# Redesigning an antibody Fv against a human FAD-binding domain

The target is the FAD-binding FR-type domain of human NADH-cytochrome b5 reductase-like protein.

Target sequence: ETFVAFCIIAMDRLTKDTYRVRFALPGNSQLGLRPGQHLILRGIVDDLEIQRAYTPISPANAEGYFEVLIKCYQMGLMSRYVESWRVGDTAFWRGPFGDFFYK

Starting Fv, numbered sequentially along each chain: VH: EVQLVESGGGLVQPGGSLRLSCAASGFTISDYLFNWVRQAPGKGLEWVGQIFHTNFRETTHYAESVKGRFTISRDDSKNSLYLQMNSLKTEDTAVYYCARYDNDEDENRLYWGQGTTVTVSS VL: DIVMTQTPLSLSVTPGQPASISCKSSQSLLDYFGDIDLNWVLQKPGQSPQRLIYENKNLDSGVPDRFSGSGSGTDFTLKISRVEAEDVGVYYCMQDLLTDTFGQGTKLEIK

Here is the predicted structure of the unmutated complex.
């Protein structure tokens, strides 16, 4: 499966260690996840690749975006990657994805 | 060994200014959230403010009692935190602690410094 | 702002007897993942504060198991099953959900 870049269009700190992050989808496309499915985030920290699973909090039929909640831990590698993000940055996710990412 | 050492306390007149330092050793401050906490003589602990690590839009928050008068900053090259206190009042008299927040369940402690005493008096 | 209210503010206990301290928050301390951001902190005479319990019920490293935390929602309790002379000091509940705020403190003394 292939990682796809998505642009961060909003990012908020909800608590000391929890962020809500919104990613853009092309056009009016939908993510299309079934209940129980998740996406895999790829991060690169200090030349090490790490992957973590996240289940979106946005509705499966949300058009044009998806959102995830991410809890960050002190000294966590994925946490360092996530906390470096700014609106306008891209992050790589792999599916399953809906029909917007044809093959 | 993880240590936090506060310094810069002393006697100052009302309306004066003072800068406290918190020197960290045994770890790099750039990865951590920090709090300043104070304790007036014979009183309980009072949160003063916090500073987040620099990677997410370096963010500070302050208690209402100090907002506009106190400023928290950090200097990663000196591995140190600072509390700039302006327009000091007698009710600011306290021992001031800096504390590292730690939410890693495999790592153990909320690390506190020894404190530095600020006395605001004519 | 989240207000933390402790009772009692002072407690005098015979060594070997249990002690219980209550803490109430003005709003729920559950985070978005179901963790409770409630801590108990002890300040022994002449010492810096030290954390005893984090996330409501987890003992910090080196803390004796005669200490326990319980509660949910907005009502929390610290229990000491058998008070010892070394337990004297002031106990604070503290929330760390958004900022930090402390209860007023409970002074524990030995009779």

Nothing here is measured experimentally; both the structures and the binding effects are computational predictions.

## Step 1: H:F56->A, H:D104->T, L:L97->Q

The binder carrying these three changes is predicted to outperform the starting design, our first template. H: and L: mark its heavy and light chains; target residues have no prefix.

H:A56 gives up the phenyl ring's packing against M11, R13 and Y19, while H:T104 reaches Q74, where the aspartate had no stable contact. L:Q97 keeps the leucine's T15 contact and main-chain hydrogen bond to K16. With H:Q50 now bonding to K16 and H:R57 meeting R86, the smaller side chain may let CDR-H2 settle better, though no change is isolated. All three carry forward.

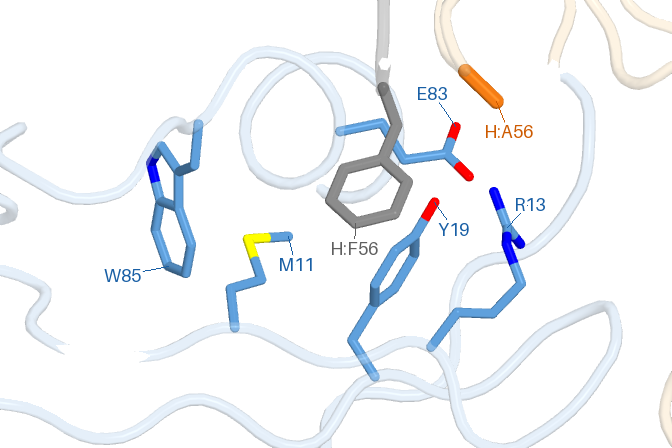
H:F56->A near M11, R13 and Y19, with the old side chain gray, the new one orange and target residues blue. Dashes in these pictures mark polar contacts in a single prediction; the discussion ignores those that don't recur across predictions.

## Step 2: H:Q50->D, H:E105->W, L:F33->I

Computationally, this variant binds far less favorably than the template. The original residues bond to K16 (H:Q50), lean on Y73 (H:E105) and cover T18, L69 and K71 (L:F33). Three parts of the interface are altered at once, and without a reliable model of the new complex we cannot say which matters.

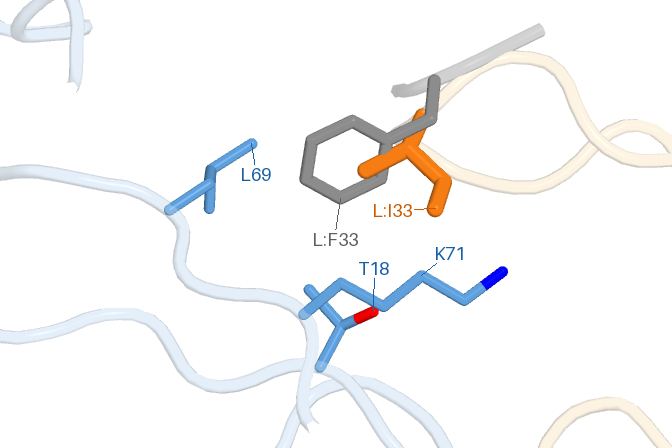
L:F33->I beside T18, L69 and K71.

## Step 3: H:R57->E, H:Y101->S, L:F33->W, L:T99->D

These changes are predicted to make the binder less sticky toward the target. H:R57 lies against R86 and bonds to the S84 backbone; glutamate does neither, despite its complementary charge. H:S101 retains the main-chain bond to Q74 but loses the ring's contact with K16. L:W33 adds a hydrogen bond to T18, and L:D99 only grazes K16. The heavy-chain losses probably outweigh the gains.

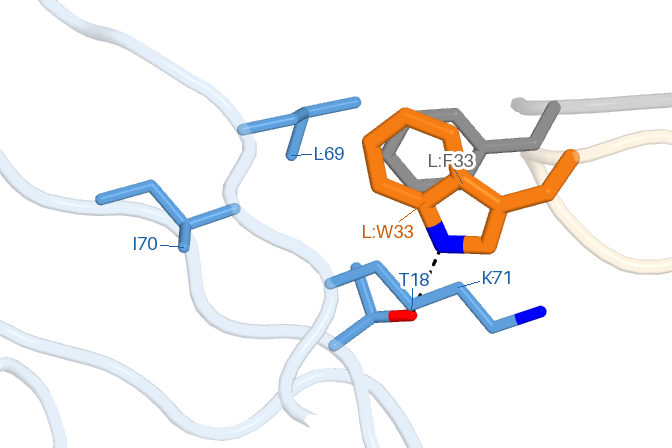
L:F33->W with T18, L69, I70 and K71.

## Step 4: H:D31->G, H:F52->Y, H:A56->P, H:D102->E

This combination is expected to match the template in binding. H:Y52 leaves R13 and K16 to hydrogen-bond with E83, H:G31 trades M75 packing for a backbone bond to Q74, and H:P56 meets S84 and R86. H:E102 remains peripheral. The new contacts appear to offset those lost around K16, and the template stays.

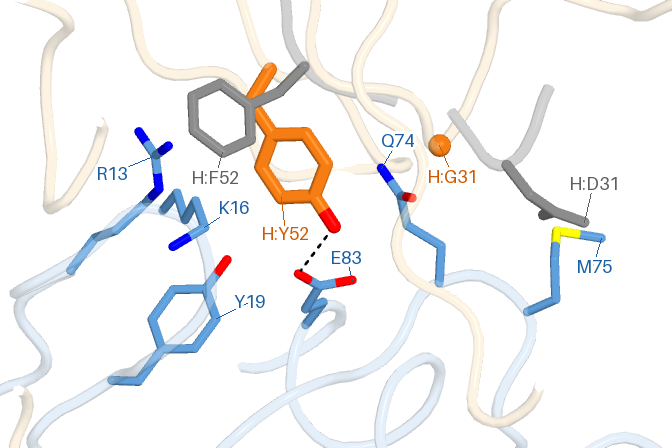
H:F52->Y and H:D31->G among R13, K16, Q74, M75 and E83.

## Step 5: H:D31->Y, H:F52->Q, H:N103->R, L:T99->W

In the calculation, this variant binds comparably to the template. H:R103 turns a hydrogen bond with D17 into a salt bridge, but brings positive charge close to K16 and K71, which may cancel the benefit. H:Q52 holds R13 while releasing K16, H:Y31 still rests on M75, and L:W99 finds no lasting partner.

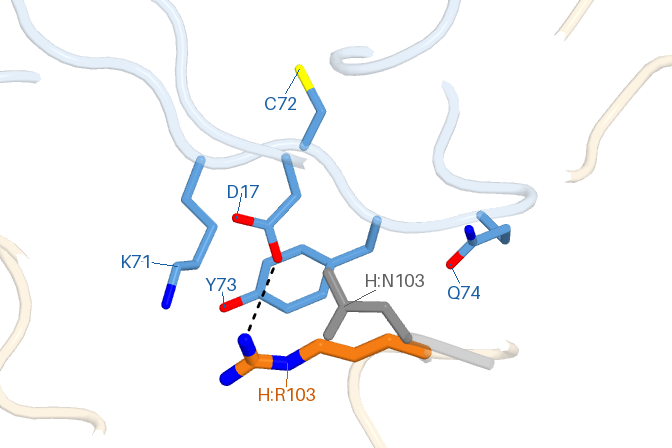
H:N103->R near D17, K71, Y73 and Q74.

## Step 6: H:L33->D

This change leaves the modelled binder about as sticky as before. The CDR-H1 leucine lies against K16, so an aspartate might seem placed for a salt bridge. Instead it hydrogen-bonds to Q74, and H:Y101 also slips off K16. New packing by H:Y32 and L:Y32 may compensate.

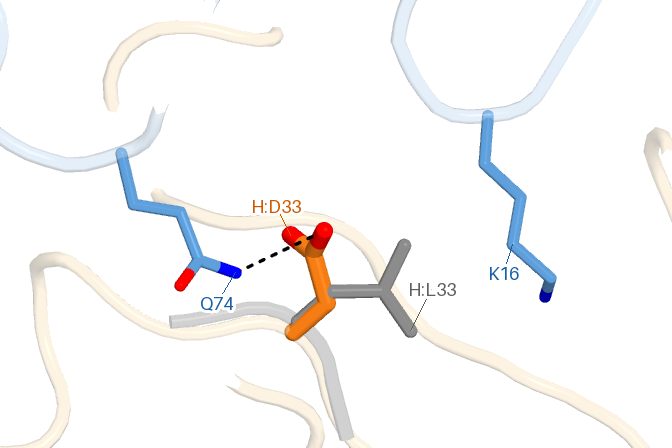
L33->D on the heavy chain, with target K16 and Q74.

## Step 7: H:H53->K, H:N55->K, H:N103->Y

The binder with these changes roughly matches the template in predicted binding. H:Y103 spreads over D17, K71 and Y73 and hydrogen-bonds to K71, preserving the main-chain bonds to Q74. In CDR-H2, H:K53 loses the histidine's bond to E83, while H:K55 exchanges R80 packing for a backbone bond to R86. Several K16 contacts disappear, perhaps offsetting what the tyrosine adds.

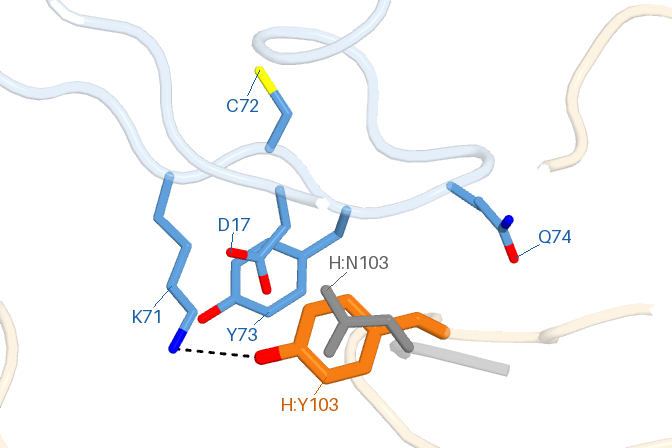
H:N103->Y alongside D17, K71, Y73 and Q74.

## Step 8: H:H53->S

Computationally, the binder carrying H:H53->S binds favorably compared with the template. The histidine hydrogen-bonds to E83, whereas serine scarcely reaches it, and the only new contact is between H:N103 and Y73. The gain belongs to this one change, but the contacts do not readily explain it. A small residue may simply fit this part of CDR-H2 more easily. H:S53 joins the template.

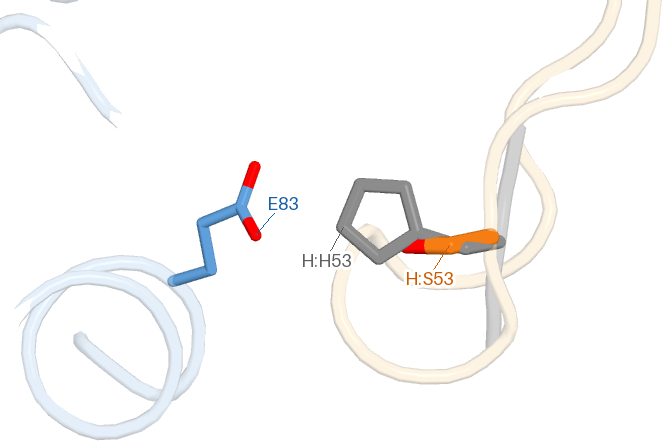
H:H53->S next to E83.

## Step 9: H:A56->Y, H:D102->Q, H:T104->M, L:L98->Y

Together these changes are predicted to render the binder far less sticky. In the template, L:L98 sits against R13 and T15 with its backbone bonded to K16, and H:T104 touches Q74; H:A56 and H:D102 make only marginal contact. All four replacements are larger, so crowding is plausible, but there is no dependable pose in which to check.

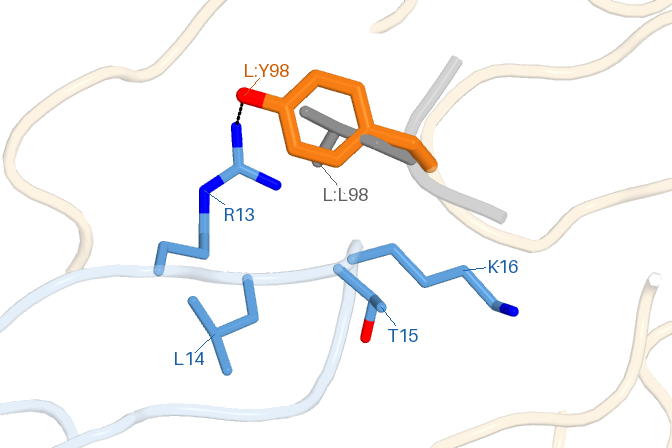
L:L98->Y beside R13, L14, T15 and K16.

## Step 10: H:Y32->I

The isoleucine variant is predicted to bind about as well as the template. The tyrosine only brushes Q74 and M75, and isoleucine brushes Q74 alone. Neighboring H:D31 gains hydrogen bonds to both, while H:Y101 loses K16. The ring seems dispensable here, but with no clear gain it stays.

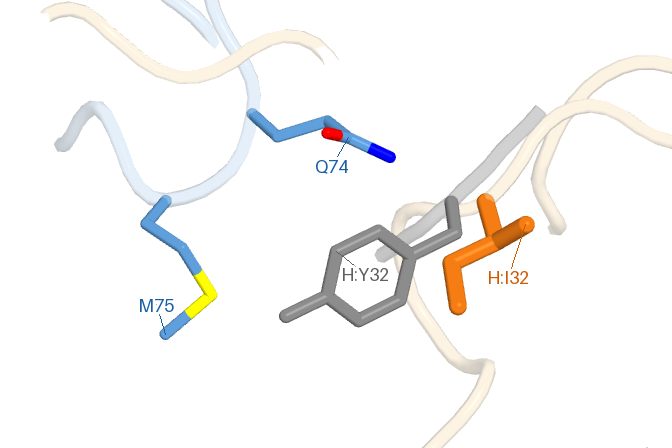
H:Y32->I near Q74 and M75.

## Step 11: H:D31->G, H:F52->T, H:S53->R

In the model, this variant binds unfavorably compared with the template. H:R53 looks well connected, with salt bridges to D17 and E83 and hydrogen bonds to Q74 and the K16 backbone. However, H:T52 and H:Q50 lose K16, H:R57 leaves R86, and H:G31 again swaps M75 for Q74. Accommodating and desolvating the arginine may cost more than its bonds repay, though its effect is not separable.

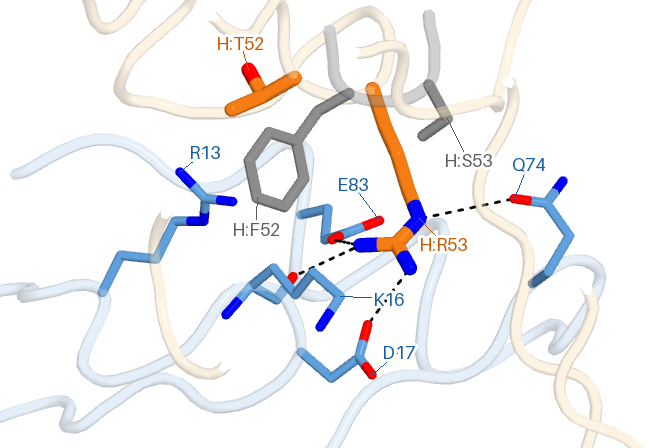
H:S53->R and H:F52->T among R13, K16, D17, Q74 and E83.

## Step 12: H:N55->P, H:D102->E, H:N103->I, L:D37->Y

These four changes make the binder stickier in the prediction. Where L:D37 has no stable contact, tyrosine reaches T15 and hydrogen-bonds to both T15 and D17. H:I103 gives up D17 and Y73 but keeps the main-chain bonds to Q74, and L:D31 gains a salt bridge to K71. H:P55 sheds bonds to R80 and E83, possibly stiffening its loop in return; H:E102 stays marginal. The tyrosine is an attractive explanation, though untested alone. All four carry forward.

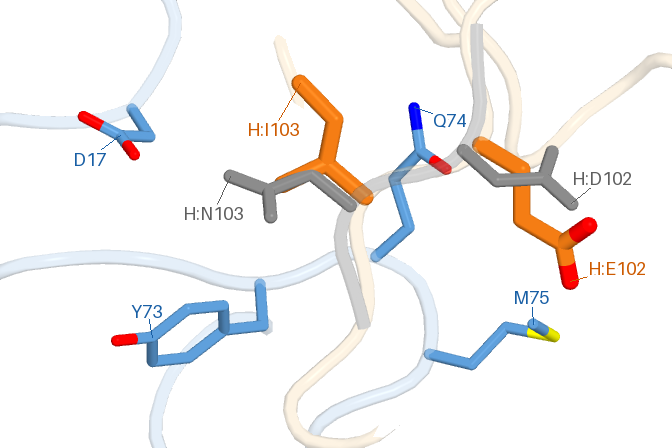
H:N103->I and H:D102->E with D17, Y73, Q74 and M75.

## Step 13: L:F33->Q

The binder carrying glutamine here matches the new template in computed binding. It keeps the phenylalanine's contact with K71 but not L69, while L:Y32 leaves I57 and picks up T18 and K71. The neighboring ring apparently covers for the missing one, and the template is unchanged.

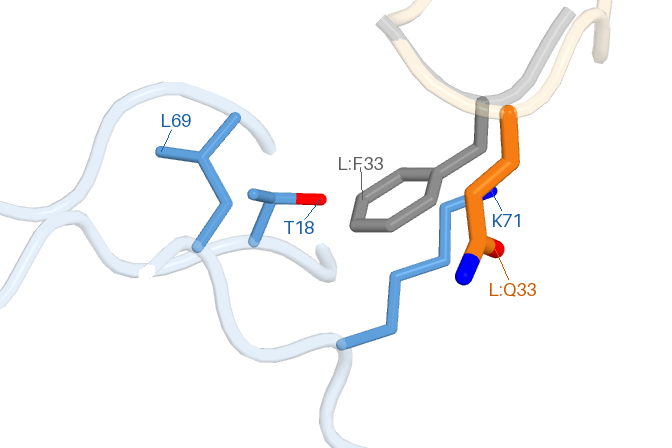
L:F33->Q beside T18, L69 and K71.

## Step 14: H:F52->W, H:R57->E, L:F33->M

Computationally, this variant binds far less favorably than the template. H:E57 does form a salt bridge with R86, but forfeits the arginine's hydrogen bonds to the backbone of E83, S84 and W85; a carboxylate cannot donate to carbonyls. H:W52 keeps R13 but loses K16, a contact that H:L33, H:Q50 and H:Y101 also lose, and L:M33 lets go of K71. These losses probably compound one another.

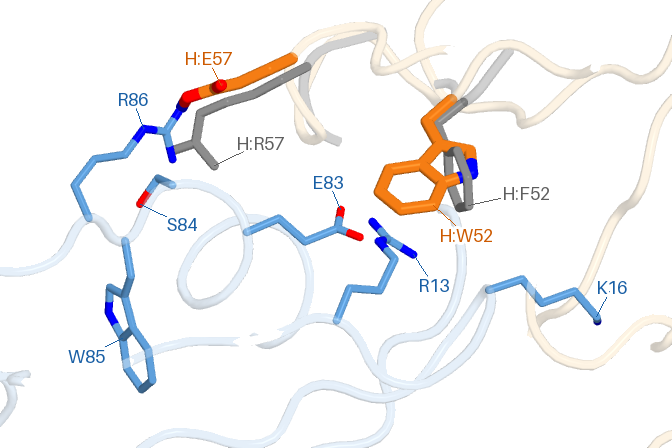
H:R57->E and H:F52->W with R13, K16 and the stretch from E83 to R86.

## Step 15: H:D31->G, H:F52->N, L:I36->T, L:Q97->K

This set is predicted to leave the binder much less sticky. The light-chain changes look quiet: L:T36 remains out of contact, and L:K97 preserves the T15 and K16 contacts, although it adds positive charge beside that lysine. H:N52 loses the ring's packing on R13 and K16, and H:G31 hardly reaches M75. H:L33, H:Q50 and H:Y101 again release K16, suggesting that its surroundings have loosened.

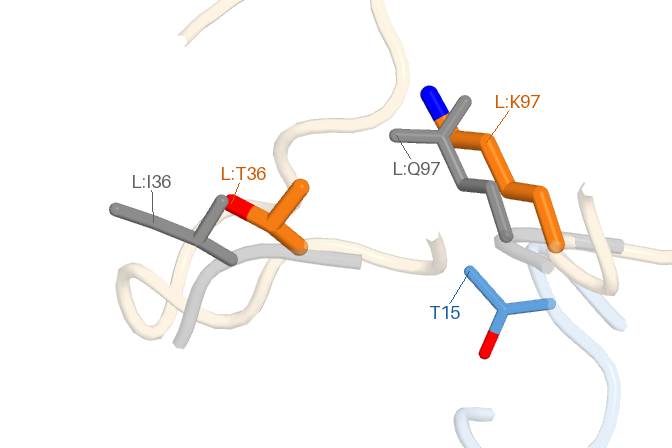
L:Q97->K and L:I36->T with T15.

## Step 16: H:D31->G, H:I103->R, L:Q97->M

This variant is expected to bind on a par with the template. H:R103 adds a salt bridge to D17, while H:G31 largely loses M75. The main-chain bonds from H:R103 to Q74 and from L:M97 to K16 persist, which may explain why both positions accept such different side chains.

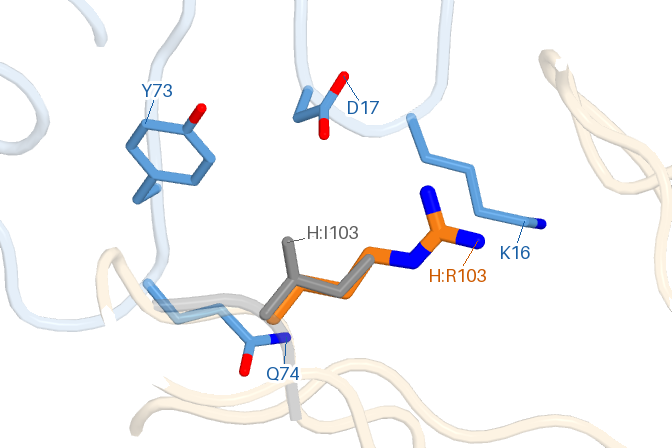
H:I103->R near K16, D17, Y73 and Q74.

## Step 17: H:P55->Y, H:R57->L, L:D96->V

The computed binding of this variant compares unfavorably with the template's. H:L57 still lies against R86 but cannot reproduce the arginine's hydrogen bonds to the target backbone. L:V96 removes an acidic neighbor of K16 and most of that contact. H:Y55 picks up R80, apparently too little to compensate.

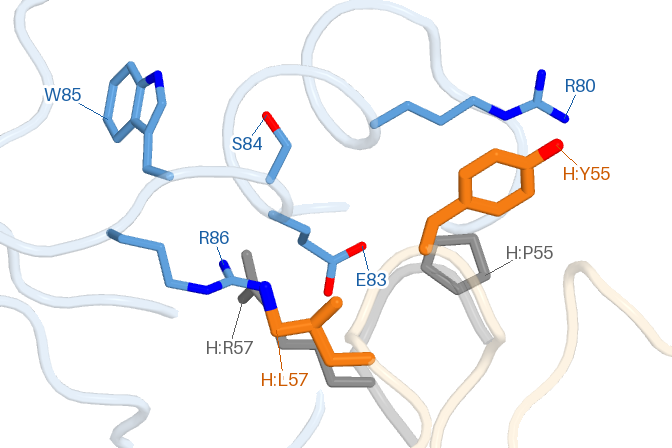
H:R57->L and H:P55->Y with R80 and residues E83 to R86.

## Step 18: H:D31->H

This change makes the binder no more or less sticky in the prediction. Histidine rests on M75 as aspartate does, and H:Y32 gains contact with Q74. Negative charge therefore seems unnecessary at this position, and the template stands.

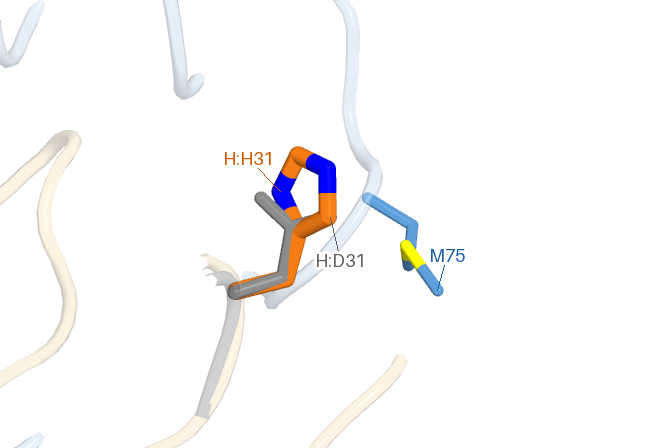
H:D31->H next to M75.

## What this target wants from a binder

The best design is the template from step 12, predicted to bind far better than the start. It carries H:H53->S, H:N55->P, H:F56->A, H:D102->E, H:N103->I, H:D104->T, L:D37->Y and L:L97->Q.

Final sequence: VH: EVQLVESGGGLVQPGGSLRLSCAASGFTISDYLFNWVRQAPGKGLEWVGQIFSTPARETTHYAESVKGRFTISRDDSKNSLYLQMNSLKTEDTAVYYCARYEITEDENRLYWGQGTTVTVSS VL: DIVMTQTPLSLSVTPGQPASISCKSSQSLLDYFGDIYLNWVLQKPGQSPQRLIYENKNLDSGVPDRFSGSGSGTDFTLKISRVEAEDVGVYYCMQDQLTDTFGQGTKLEIK

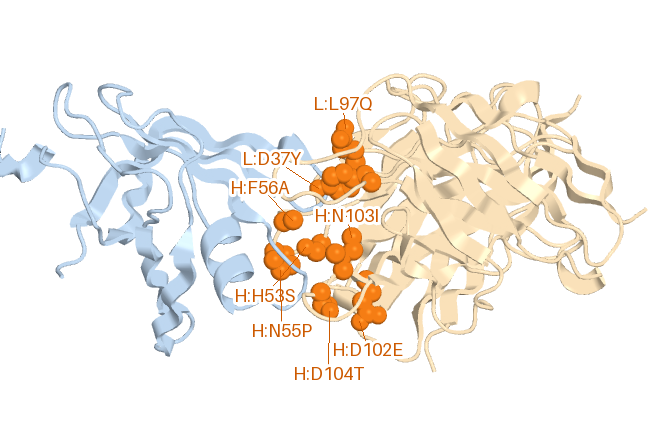
The final complex, with the target pale blue, the binder pale orange and side chains that differ from the start as orange spheres.

The predictions favor a binder that surrounds K16 with hydrophobic packing from H:L33, H:F52 and H:Y101, and with polar or acidic partners at H:Q50, L:D96 and L:D100. Some of these contacts can be traded, but the large setbacks with interpretable poses lose several together. Nearby, the favored arrangement has leucine at L:L98 against R13 and T15, and the L:Y37 hydroxyl within reach of T15 and D17. The acids L:D31 and L:D35 pair with K71, while the rings of L:Y32 and L:F33 cover L69.

In CDR-H2, the models favor a small serine at H:S53, the only improvement isolated, and a hydrogen-bond donor at H:R57 for the backbone from E83 to W85. Every variant replacing that arginine fares worse, though always alongside other changes. CDR-H3 holds Q74 largely through its main chain, so H:I103 is a tolerant position, as are H:D31 and, among the uncharged residues tried, L:Q97. H:E105 supplies an acid for R52.

The predictions argue against making H:R57 acidic merely because R86 is close, enlarging several interface residues at once, or stripping K16 of its neighbors without compensation. Extra salt bridges alone are a poor guide to predicted affinity here.